# Reading a Binder Against a Phage Transcriptional Activator, One Substitution at a Time

Two protein chains matter here. The target is a transcriptional activator from an unclassified member of the Caudoviricetes, the tailed phages, and the sequence shown may be only one domain of it. The binder is a 91-residue miniprotein.

Target sequence: MSRPKYLWHDYVKKSIMCSFGCDMAQAQGAAQKAKFDEAVKNVLEKTESQYRGKERLAMIDLVYRKRRYNIPGAAVQLHISEGTARDWNREFVYAVAEEMGYL

Starting binder sequence: MVDEILKKLYNLLKEMEKVLKNFKLSKKDRKLLKGYIEFTKFLIKETEKAKRYMEKGIWTKEQVEDMVSHMTKNFIEEVEKFIKKIKKKNN

Co-folded model of the target and the binder:
């Protein structure tokens, strides 16, 4: 049986987008934004050291900073499978959630 | 407690939309208020989803209440302070 979906998932994704400067960034609340900004920074540093770290960071940039690409689109741009891109995105989101203490 | 939080969020949304329509706001305050409105809509959607998952038995009541409280508590307080500040400026 696959692992249950976490309640935190979409909240963490929205907060990551705000950390990269989405339109609602100031509205998230200063204290919460600061915590997420630090968590995202720490995860990005760790991600760079992972297997194919530069490619993982490129995928994150396309999806969360540029926000013109969904996961399939980012996969095409980077010449990786959709499955790989979804795995890397899940790993990134889970890593941020872990830094926040949610997991 | 989830229904209580939803009622608070819907009331805040209604109040913020009234302020946006009826008050003269600086460019900065208007932008922030619009952001609060959009984030409130997001939190309502997430809270309603969490409630459905609780009702289906997918997540426990404790898990849902903890998550919803965490997402909303400080945000609601911050929005309430902002609305009070705006109303004070406009008398």
């Amino acid at each position: 049986m696959s692992r249950p979906k976490y309640l935190w998932h979409d909240y963490v994704k929205k907060s990551i987008m705000c950390s990269f400067g989405c339109d609602m960034a100031q509205a998230q609340g200063a204290a919460q934004k600061a915590k997420f900004d630090e968590a995202v920074k720490n995860v990005l540093e760790k991600t760079e050291s992972q297997y194919r770290g530069k490619e993982r960071l490129a995928m994150i940039d396309l999806v969360y900073r540029k926000r013109r690409y969904n996961i399939p689109g980012a996969a095409v741009q980077l010449h990786i499978s959709e499955g790989t891109a979804r795995d890397w995105n899940r790993e990134f989101v889970y890593a941020v959630a872990e830094e926040m203490g949610y997991l | 407690m989830v229904d209580e939080i939803l009622k608070k969020l819907y009331n805040l949304l209604k109040e913020m939309e009234k302020v946006l329509k009826n008050f003269k706001l600086s460019k900065k305050d208007r932008k922030l208020l619009k952001g609060y409105i959009e984030f409130t809509k997001f939190l309502i959607k997430e809270t309603e989803k969490a409630k459905r998952y609780m009702e289906k038995g997918i997540w426990t009541k404790e898990q849902v209440e903890d998550m919803v409280s965490h997402m909303t508590k400080n945000f609601i307080e911050e929005v309430e302070k902002f609305i009070k500040k705006i109303k004070k400026k406009n008398n």

The structures and binding outcomes below are all computed, not measured, so an experiment could well disagree with them.

The binder meets the target mainly through two of its helices, helix 2 and helix 3, and the loop between them. On the target, the site begins with a loop around Lys5, Tyr6 and Leu7, and continues into a helix carrying Trp8, Asp10, Tyr11 and Lys14. Met24, Gln26, Ala27, Gln28 and Gly29 form a second patch, with Gln32 and Tyr102 close by.

In the starting design, binder helix 2 lays Phe42 against target Tyr11 and Lys14, and Phe39 against Lys14, Met24 and Gln28. Binder Lys49 forms a salt bridge with target Asp10, while binder Glu46 sits near that same aspartate despite sharing its negative charge. In the loop, binder Trp59 covers Lys5, Tyr6 and Leu7. On helix 3, binder Met67 and Met71 reach Tyr11, His70 meets Trp8, Gln32 and Tyr102, and Glu78 rests on Gly29.

Each round tests one or two substitutions on the best design so far. Before reading past the substitution, try to guess what it does.

## 1. Position 70

With p.His70Gln in place, binding is predicted to stay about level. Position 70 is on binder helix 3. The original histidine touches target Trp8 and Tyr102 and hydrogen-bonds to Gln32 and Tyr102. The glutamine keeps only the contact with Tyr102. Glutamine is polar too, but it lacks the aromatic ring. The contacts do not explain why losing so much costs so little in the prediction. The best design so far keeps His70.

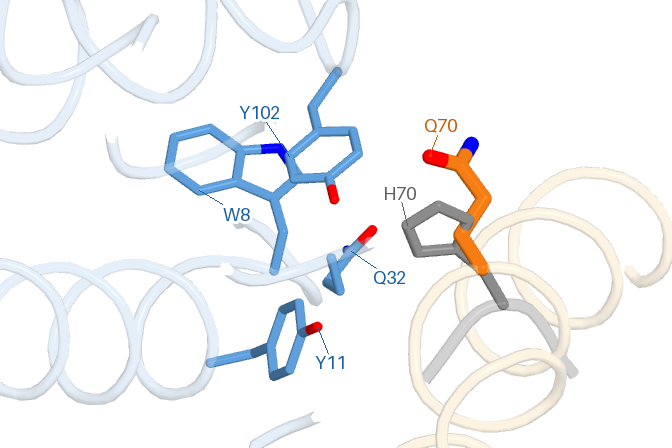
Binder p.His70Gln near target Trp8, Tyr11, Gln32 and Tyr102, with the old side chain in gray, the new one in orange and the target's residues in blue. Dashes in these pictures mark polar contacts in a single prediction; only those that persist from model to model count as bonds in the text.

## 2. Positions 39 and 67

Assuming the binder acquires p.Phe39His and p.Met67Phe, the complex with the target is modelled as about as stable as before. On helix 2, Phe39 touches target Lys14, Met24 and Gln28, whereas His39 keeps only Gln28. On helix 3, Phe67 holds the methionine's contacts with Leu7, Trp8 and Tyr11 and adds Tyr102. Elsewhere, binder Tyr53 gains Leu7, Asn74 gains Ala31 and Glu78 gains Ala30. Contacts lost at one position may be offset by those gained at others, though the pair cannot show this directly. Neither substitution is carried forward.

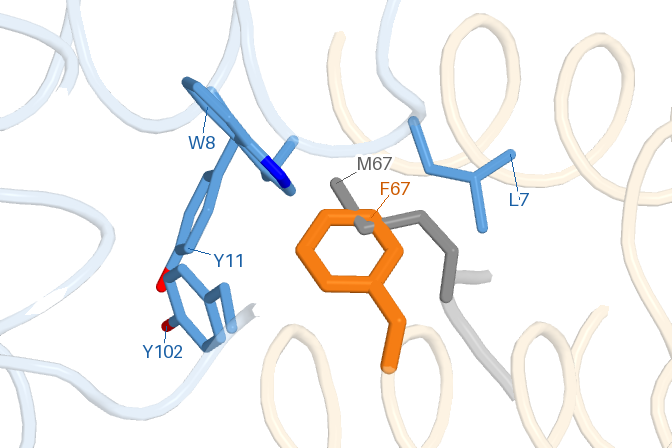
Binder p.Met67Phe beside target Leu7, Trp8, Tyr11 and Tyr102.

## 3. Positions 70 and 75

Predicted affinity class for p.His70Asp together with p.Phe75Tyr: improved. Both positions are on helix 3. Asp70 keeps the histidine's hydrogen bonds to target Gln32 and Tyr102 but gives up Trp8. At position 75, phenylalanine makes only marginal contact with Ala27 and Gln28, while tyrosine settles against Gln28. Binder Leu43 also gains Tyr11, and Val64 gains Leu7. A plausible reading is that polar groups suit this stretch, since Gln32, Tyr102 and Gln28 are all polar, but the round cannot say which substitution matters more. Both are carried forward, so the best design so far now has Asp70 and Tyr75.

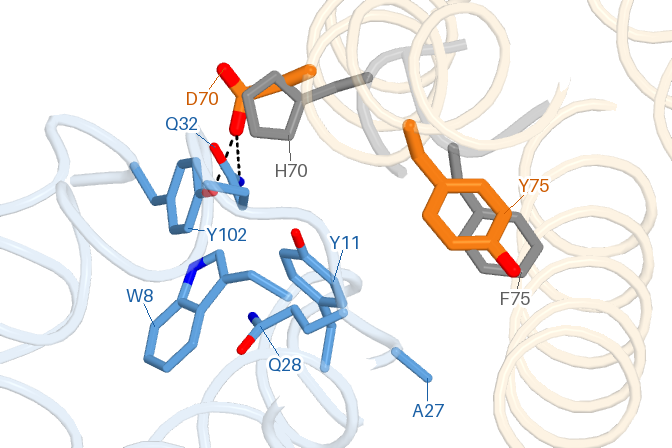
Binder p.His70Asp and p.Phe75Tyr among target Trp8, Tyr11, Ala27, Gln28, Gln32 and Tyr102.

## 4. Positions 38 and 71

On the matter of p.Glu38Met and p.Met71Glu, binding is predicted to suffer badly. In the best design so far, Glu38 on helix 2 lies against target Met24, and Met71 on helix 3 lies against Tyr11. The model does not settle on a trustworthy arrangement for the double variant, so its new contacts cannot be read. Putting a charged glutamate where a greasy methionine met an aromatic ring is one possible cause, but Met38 arrives at the same time and the blame cannot be divided. Both positions stay as they were.

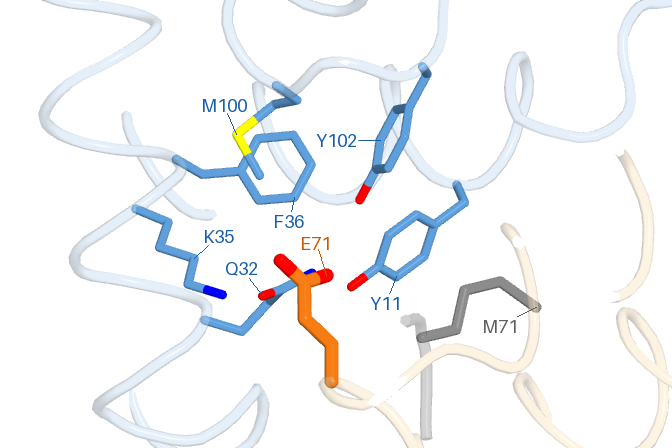
Binder p.Met71Glu, laid onto the earlier design's pose, near target Tyr11, Gln32, Lys35, Phe36, Met100 and Tyr102.

## 5. Positions 36 and 46

If you make p.Tyr36Ile and p.Glu46Lys in this binder, predicted binding to the target goes down sharply. Both sit on helix 2. Tyr36 touches target Ala27, and Glu46 is close to Asp10, where two negative charges should repel. On paper, a positive lysine ought to suit Asp10 better. The model, however, gives no reliable placement for this variant, so the contacts offer no explanation, and Ile36 may be responsible as easily as Lys46. The best design so far is unchanged.

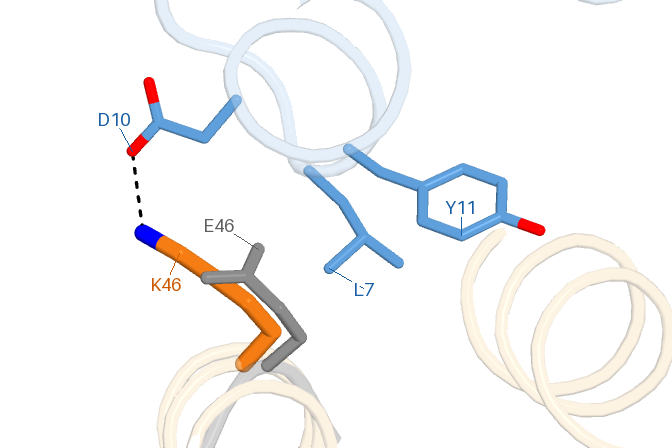
Binder p.Glu46Lys near target Leu7, Asp10 and Tyr11.

## 6. Positions 38 and 46

With p.Glu38Asp and p.Glu46Gln in place, binding is expected to hold at about the same level. Asp38 trades the glutamate's contact with target Met24 for a salt bridge to Lys14. Gln46 removes the like charge beside Asp10 and makes only slight contact with Leu7, Asp10 and Tyr11. Binder Phe39 gains Lys14, and Tyr53 gains Lys5. Both local changes look favorable by charge, yet the prediction shows no clear benefit, and the contacts do not say why. Neither substitution is kept.

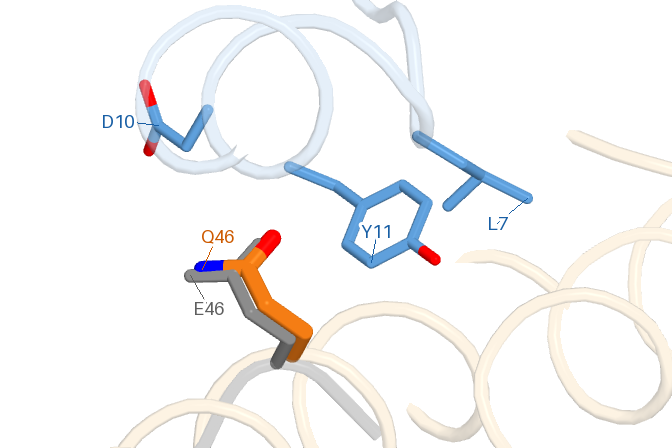
Binder p.Glu46Gln beside target Leu7, Asp10 and Tyr11.

## 7. Positions 46 and 78

Assuming the binder acquires p.Glu46Leu and p.Glu78Leu, the complex with the target is modelled as far less stable. Glu46 is the residue near target Asp10. Glu78, toward the end of helix 3, rests on Gly29, and its side chain hydrogen-bonds to the backbone of Ala30 and Ala31. Leucine's side chain cannot form such hydrogen bonds, which may be part of the loss. With no dependable pose and two substitutions made together, that remains a guess. Both glutamates stay.

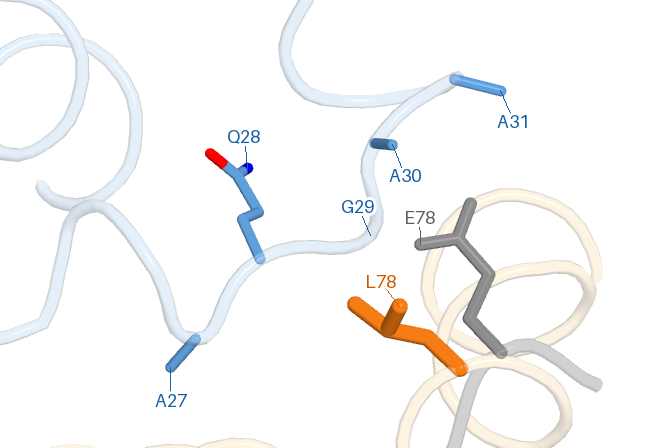
Binder p.Glu78Leu near target Ala27, Gln28, Gly29, Ala30 and Ala31.

## 8. Position 59

Predicted affinity class for p.Trp59Tyr: improved. This residue is in the loop between helices 2 and 3. The tryptophan covers target Tyr6 and Leu7. The tyrosine keeps Leu7, loses Tyr6, and adds a side-chain hydrogen bond to the backbone of Lys5. Binder Leu32 also picks up Ala27. Tyrosine is smaller than tryptophan but still aromatic, and that combination may suit this spot. Because the substitution is tested alone, the predicted gain belongs to it. Tyr59 joins Asp70 and Tyr75 in the best design so far.

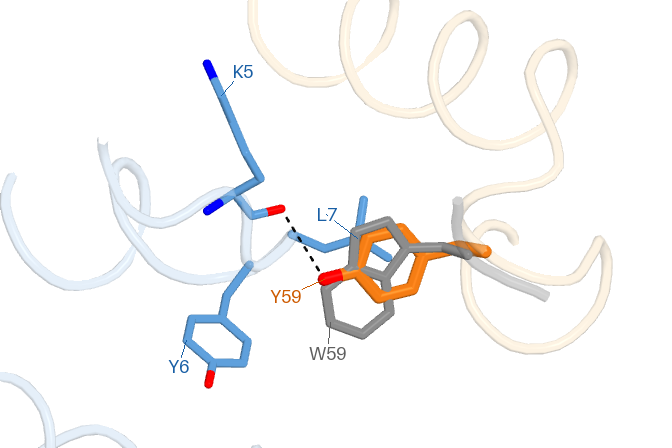
Binder p.Trp59Tyr against target Lys5, Tyr6 and Leu7.

## 9. Positions 74 and 78

On the matter of p.Asn74Gln and p.Glu78Lys, binding is predicted to suffer severely. Asn74, on helix 3, makes only faint contact with target Ala31. Glu78 again rests on Gly29 and hydrogen-bonds to the backbone of Ala30. The lysine reverses the charge at position 78, which may disturb that arrangement, while the glutamine merely lengthens a polar side chain. The variant has no pose worth interpreting, and the two effects cannot be separated. Asn74 and Glu78 remain.

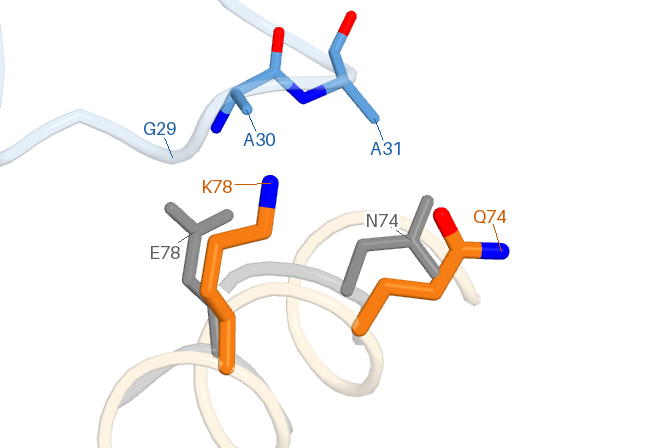
Binder p.Asn74Gln and p.Glu78Lys, laid onto the earlier design's pose, near target Gly29, Ala30 and Ala31.

## 10. Position 42

If you make p.Phe42Met in this binder, predicted binding to the target drops steeply. Phe42 sits on helix 2 against target Tyr11 and Lys14, and Met42 touches the same two residues. What it cannot supply is an aromatic ring, and that may be what the site misses. There are losses farther away too: binder Glu38 lets go of Met24, and Glu78 loses its hydrogen bond to the backbone of Ala30. This is a single substitution, so the predicted loss traces to position 42. Phe42 stays.

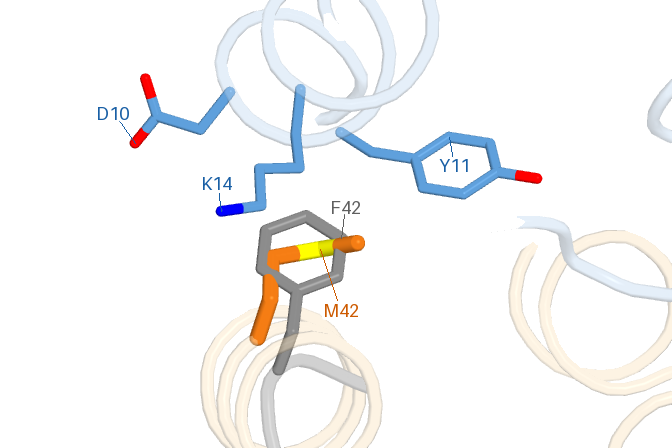
Binder p.Phe42Met beside target Asp10, Tyr11 and Lys14.

## 11. Position 78

With p.Glu78Ile in place, binding is predicted to fall. Glu78 rests on target Gly29 and hydrogen-bonds to the backbone of Ala30. Ile78 only grazes Gly29 and has no polar group to replace the bond. Binder Leu32, Leu43 and Tyr75 also lose their contacts with Ala27, Tyr11 and Gln28 respectively. The loss of a charged, polar side chain is a reasonable suspect, and here no second substitution clouds the result. Glu78 is retained.

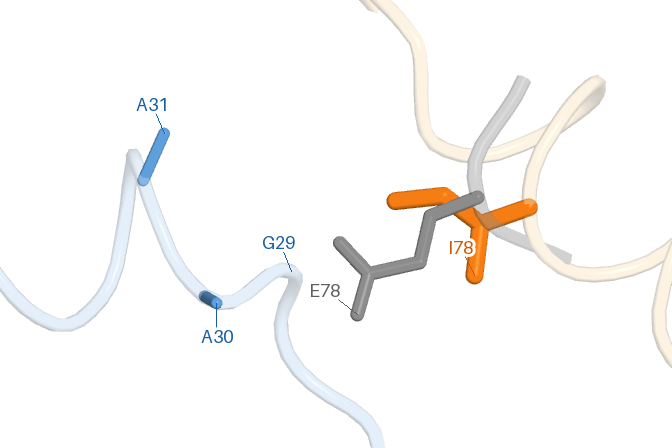
Binder p.Glu78Ile near target Gly29, Ala30 and Ala31.

## 12. Positions 71 and 75

Assuming the binder acquires p.Met71Ile and p.Tyr75Met, the complex with the target is modelled as less stable. Ile71 still touches target Tyr11, as the methionine did. Met75 has only a weak hold on Ala27 and Gln28, where tyrosine sat firmly on Gln28. Binder Phe39 gains Ala27, but Leu32 loses it, and Met67 loses Tyr11 and Tyr102. Replacing a polar aromatic residue with a plain greasy one may hurt at position 75, though Ile71 could share the blame. Neither is carried forward.

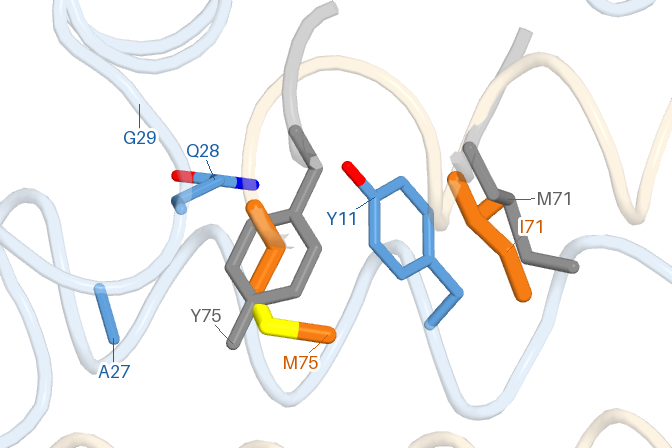
Binder p.Met71Ile and p.Tyr75Met near target Tyr11, Ala27, Gln28 and Gly29.

## 13. Positions 35 and 46

Predicted affinity class for p.Gly35Trp together with p.Glu46Asn: strongly compromised. Gly35, on helix 2, is barely in reach of target Met24 and Ala27. Trp35 touches Asp23, Met24 and Gln26, a clear local gain. Asn46 is uncharged and makes only light contact with Leu7, Asp10 and Tyr11. Meanwhile, binder Leu32 loses Ala27 and Tyr75 loses Gln28. Swapping the smallest side chain for the largest may push neighbors out of place, but Asn46 changes too. The best design so far keeps Gly35 and Glu46.

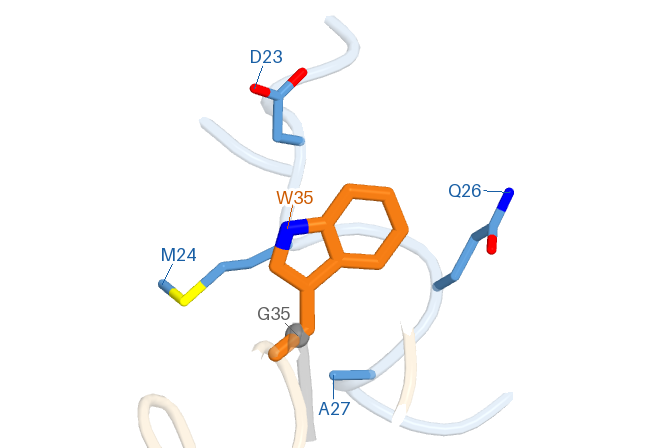
Binder p.Gly35Trp among target Asp23, Met24, Gln26 and Ala27.

## 14. Positions 43 and 59

On the matter of p.Leu43Ile and p.Tyr59Trp, binding is predicted to suffer. Ile43, on helix 2, keeps the leucine's contact with target Tyr11. Trp59 keeps the hydrogen bond to the backbone of Lys5 and covers Lys5, Tyr6 and Leu7, more than tyrosine does. The only recorded loss is binder Leu32's contact with Ala27. Counting contacts would therefore point the other way. The result agrees with the earlier preference for the smaller tyrosine, but Ile43 may contribute. Leu43 and Tyr59 stay.

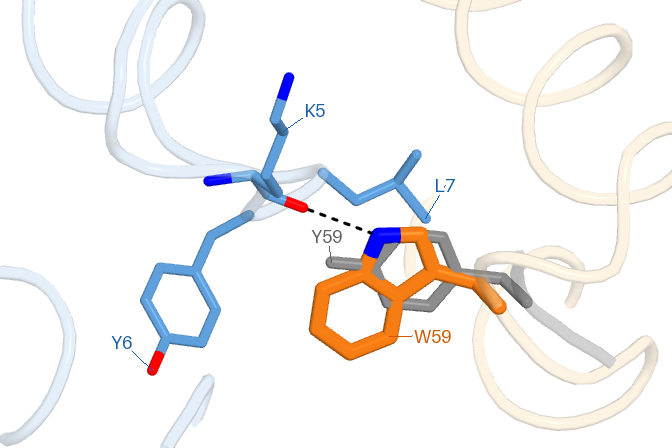
Binder p.Tyr59Trp over target Lys5, Tyr6 and Leu7.

## 15. Positions 42 and 59

If you make p.Phe42Gly and p.Tyr59Ser in this binder, predicted binding to the target falls a long way. Phe42 covers target Tyr11 and Lys14, and Tyr59 touches Leu7 and hydrogen-bonds to the backbone of Lys5. Both replacements are small and neither is aromatic, so lost bulk is a likely cause. No convincing pose emerges, and the share due to each is unknown. Both aromatic residues remain.

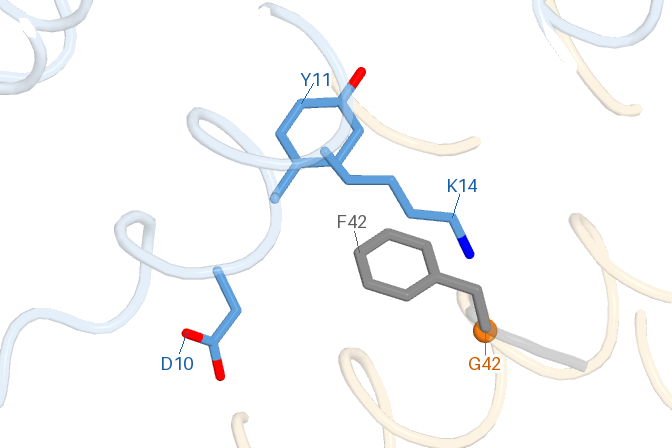
Binder p.Phe42Gly near target Asp10, Tyr11 and Lys14.

## 16. Positions 39 and 50

With p.Phe39Asn and p.Ala50Leu in place, binding is predicted to fall. Phe39 touches target Met24 and Gln28, while Asn39 gives up both for a side-chain hydrogen bond to the backbone of Ala27. Leu50, also on helix 2, turns a faint contact with Leu7 into a firm one, and binder Tyr59 gains hydrogen bonds to the backbone of Tyr6 and Leu7. Those additions do not rescue the prediction. The missing aromatic ring at position 39 may matter, but Leu50 cannot be cleared. Phe39 and Ala50 stay.

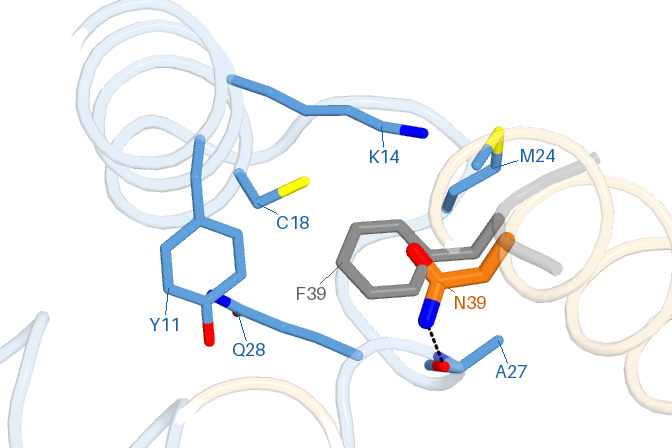
Binder p.Phe39Asn near target Tyr11, Lys14, Cys18, Met24, Ala27 and Gln28.

## 17. Positions 74 and 75

Assuming the binder acquires p.Asn74Ser and p.Tyr75His, the complex with the target is modelled as more stable. Asn74 barely meets target Ala31. Ser74 touches Gln32, and its side chain hydrogen-bonds to the backbone of Gln28 and Gln32. His75 replaces the tyrosine's contact with Gln28 by a side-chain hydrogen bond to the backbone of Ala27 and a backbone-to-backbone one with Gln28. Binder Tyr36 gains Gln26, Phe39 gains Ala27, and Asp70 adds a backbone hydrogen bond to Gln32. Leu32 loses Ala27, and Glu78 loses its bond to Ala30. The new polar contacts may account for the gain, but only as a pair. Both substitutions are carried forward.

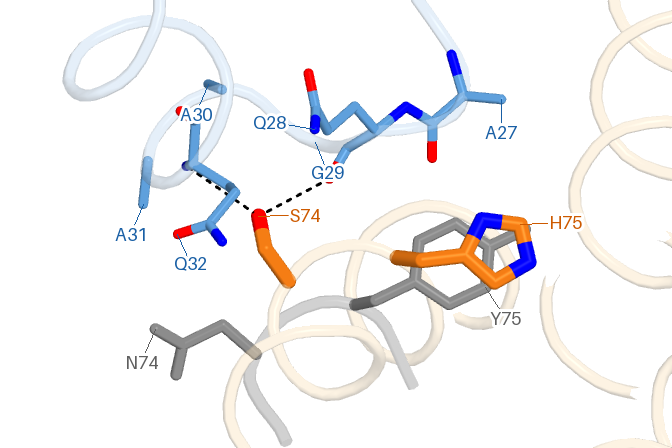
Binder p.Asn74Ser and p.Tyr75His along target Ala27, Gln28, Gly29, Ala30, Ala31 and Gln32.

## 18. Positions 49 and 56

Predicted affinity class for p.Lys49Arg together with p.Lys56Glu: essentially unaltered. Arg49 keeps the lysine's salt bridge with target Asp10, though it also comes near the like-charged Lys5. Position 56 has no steady contact with the target before or after. Binder Phe42 gains Asp10. Since arginine and lysine are both positive, the surviving salt bridge may explain the level result. Neither substitution is adopted.

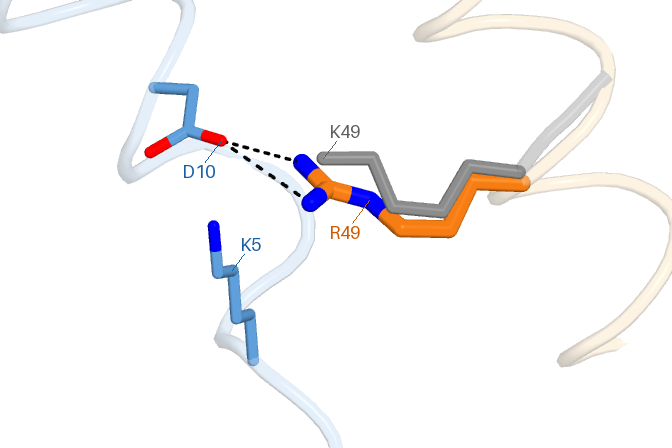
Binder p.Lys49Arg between target Lys5 and Asp10.

## The final design

The overall best is the design from round 17. It differs from the start at four positions, p.Trp59Tyr, p.His70Asp, p.Asn74Ser and p.Phe75His, and is predicted to bind far better than the starting binder.

Final binder sequence: MVDEILKKLYNLLKEMEKVLKNFKLSKKDRKLLKGYIEFTKFLIKETEKAKRYMEKGIYTKEQVEDMVSDMTKSHIEEVEKFIKKIKKKNN

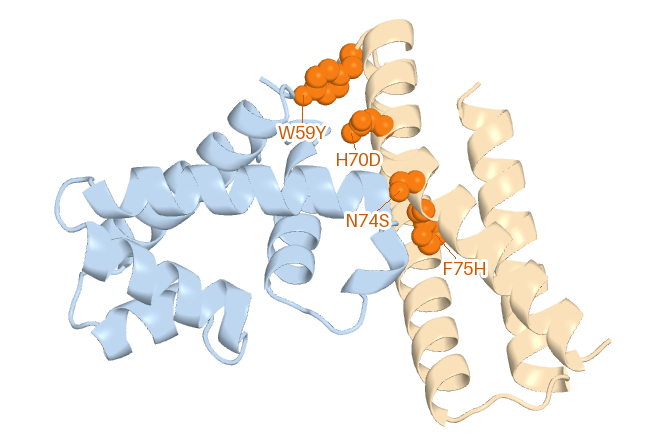
The whole final complex, with the target in pale blue, the binder in pale orange and the side chains that differ from the start as orange spheres.

## What this target wants from a binder

The predictions favor an aromatic residue at binder position 42, against target Tyr11 and Lys14. Methionine alone costs a great deal there, even while touching the same residues. Position 59 favors tyrosine, which beats tryptophan when tested alone. The later return to tryptophan and the change to serine both go with predicted losses, though each has a partner.

On helix 3, the predictions favor polar side chains facing Gln28, Gln32 and Tyr102. Aspartate at 70, serine at 74 and histidine at 75 all belong to the final design, but they arrive in pairs, so their separate worth is unknown. Position 78 favors glutamate: isoleucine alone is worse, and leucine and lysine appear in variants that do much worse. Its hydrogen bond to Ala30 cannot be the whole reason, because the final design lacks it.

Elsewhere the evidence is softer. A positive charge at 49 suits Asp10, whether lysine or arginine. Methionine fits at 71 against Tyr11, and both variants that replace it decline, each with a partner. Position 39 seems to favor an aromatic residue, and 67 accepts methionine or phenylalanine. Glutamate at 46 looks awkward beside Asp10, yet no replacement brings a predicted gain.

The predictions advise against removing the aromatic ring at 42 or the glutamate at 78. They also urge caution about tryptophan at 35 and about judging a substitution by its contacts alone, since several variants gain local contacts and still decline.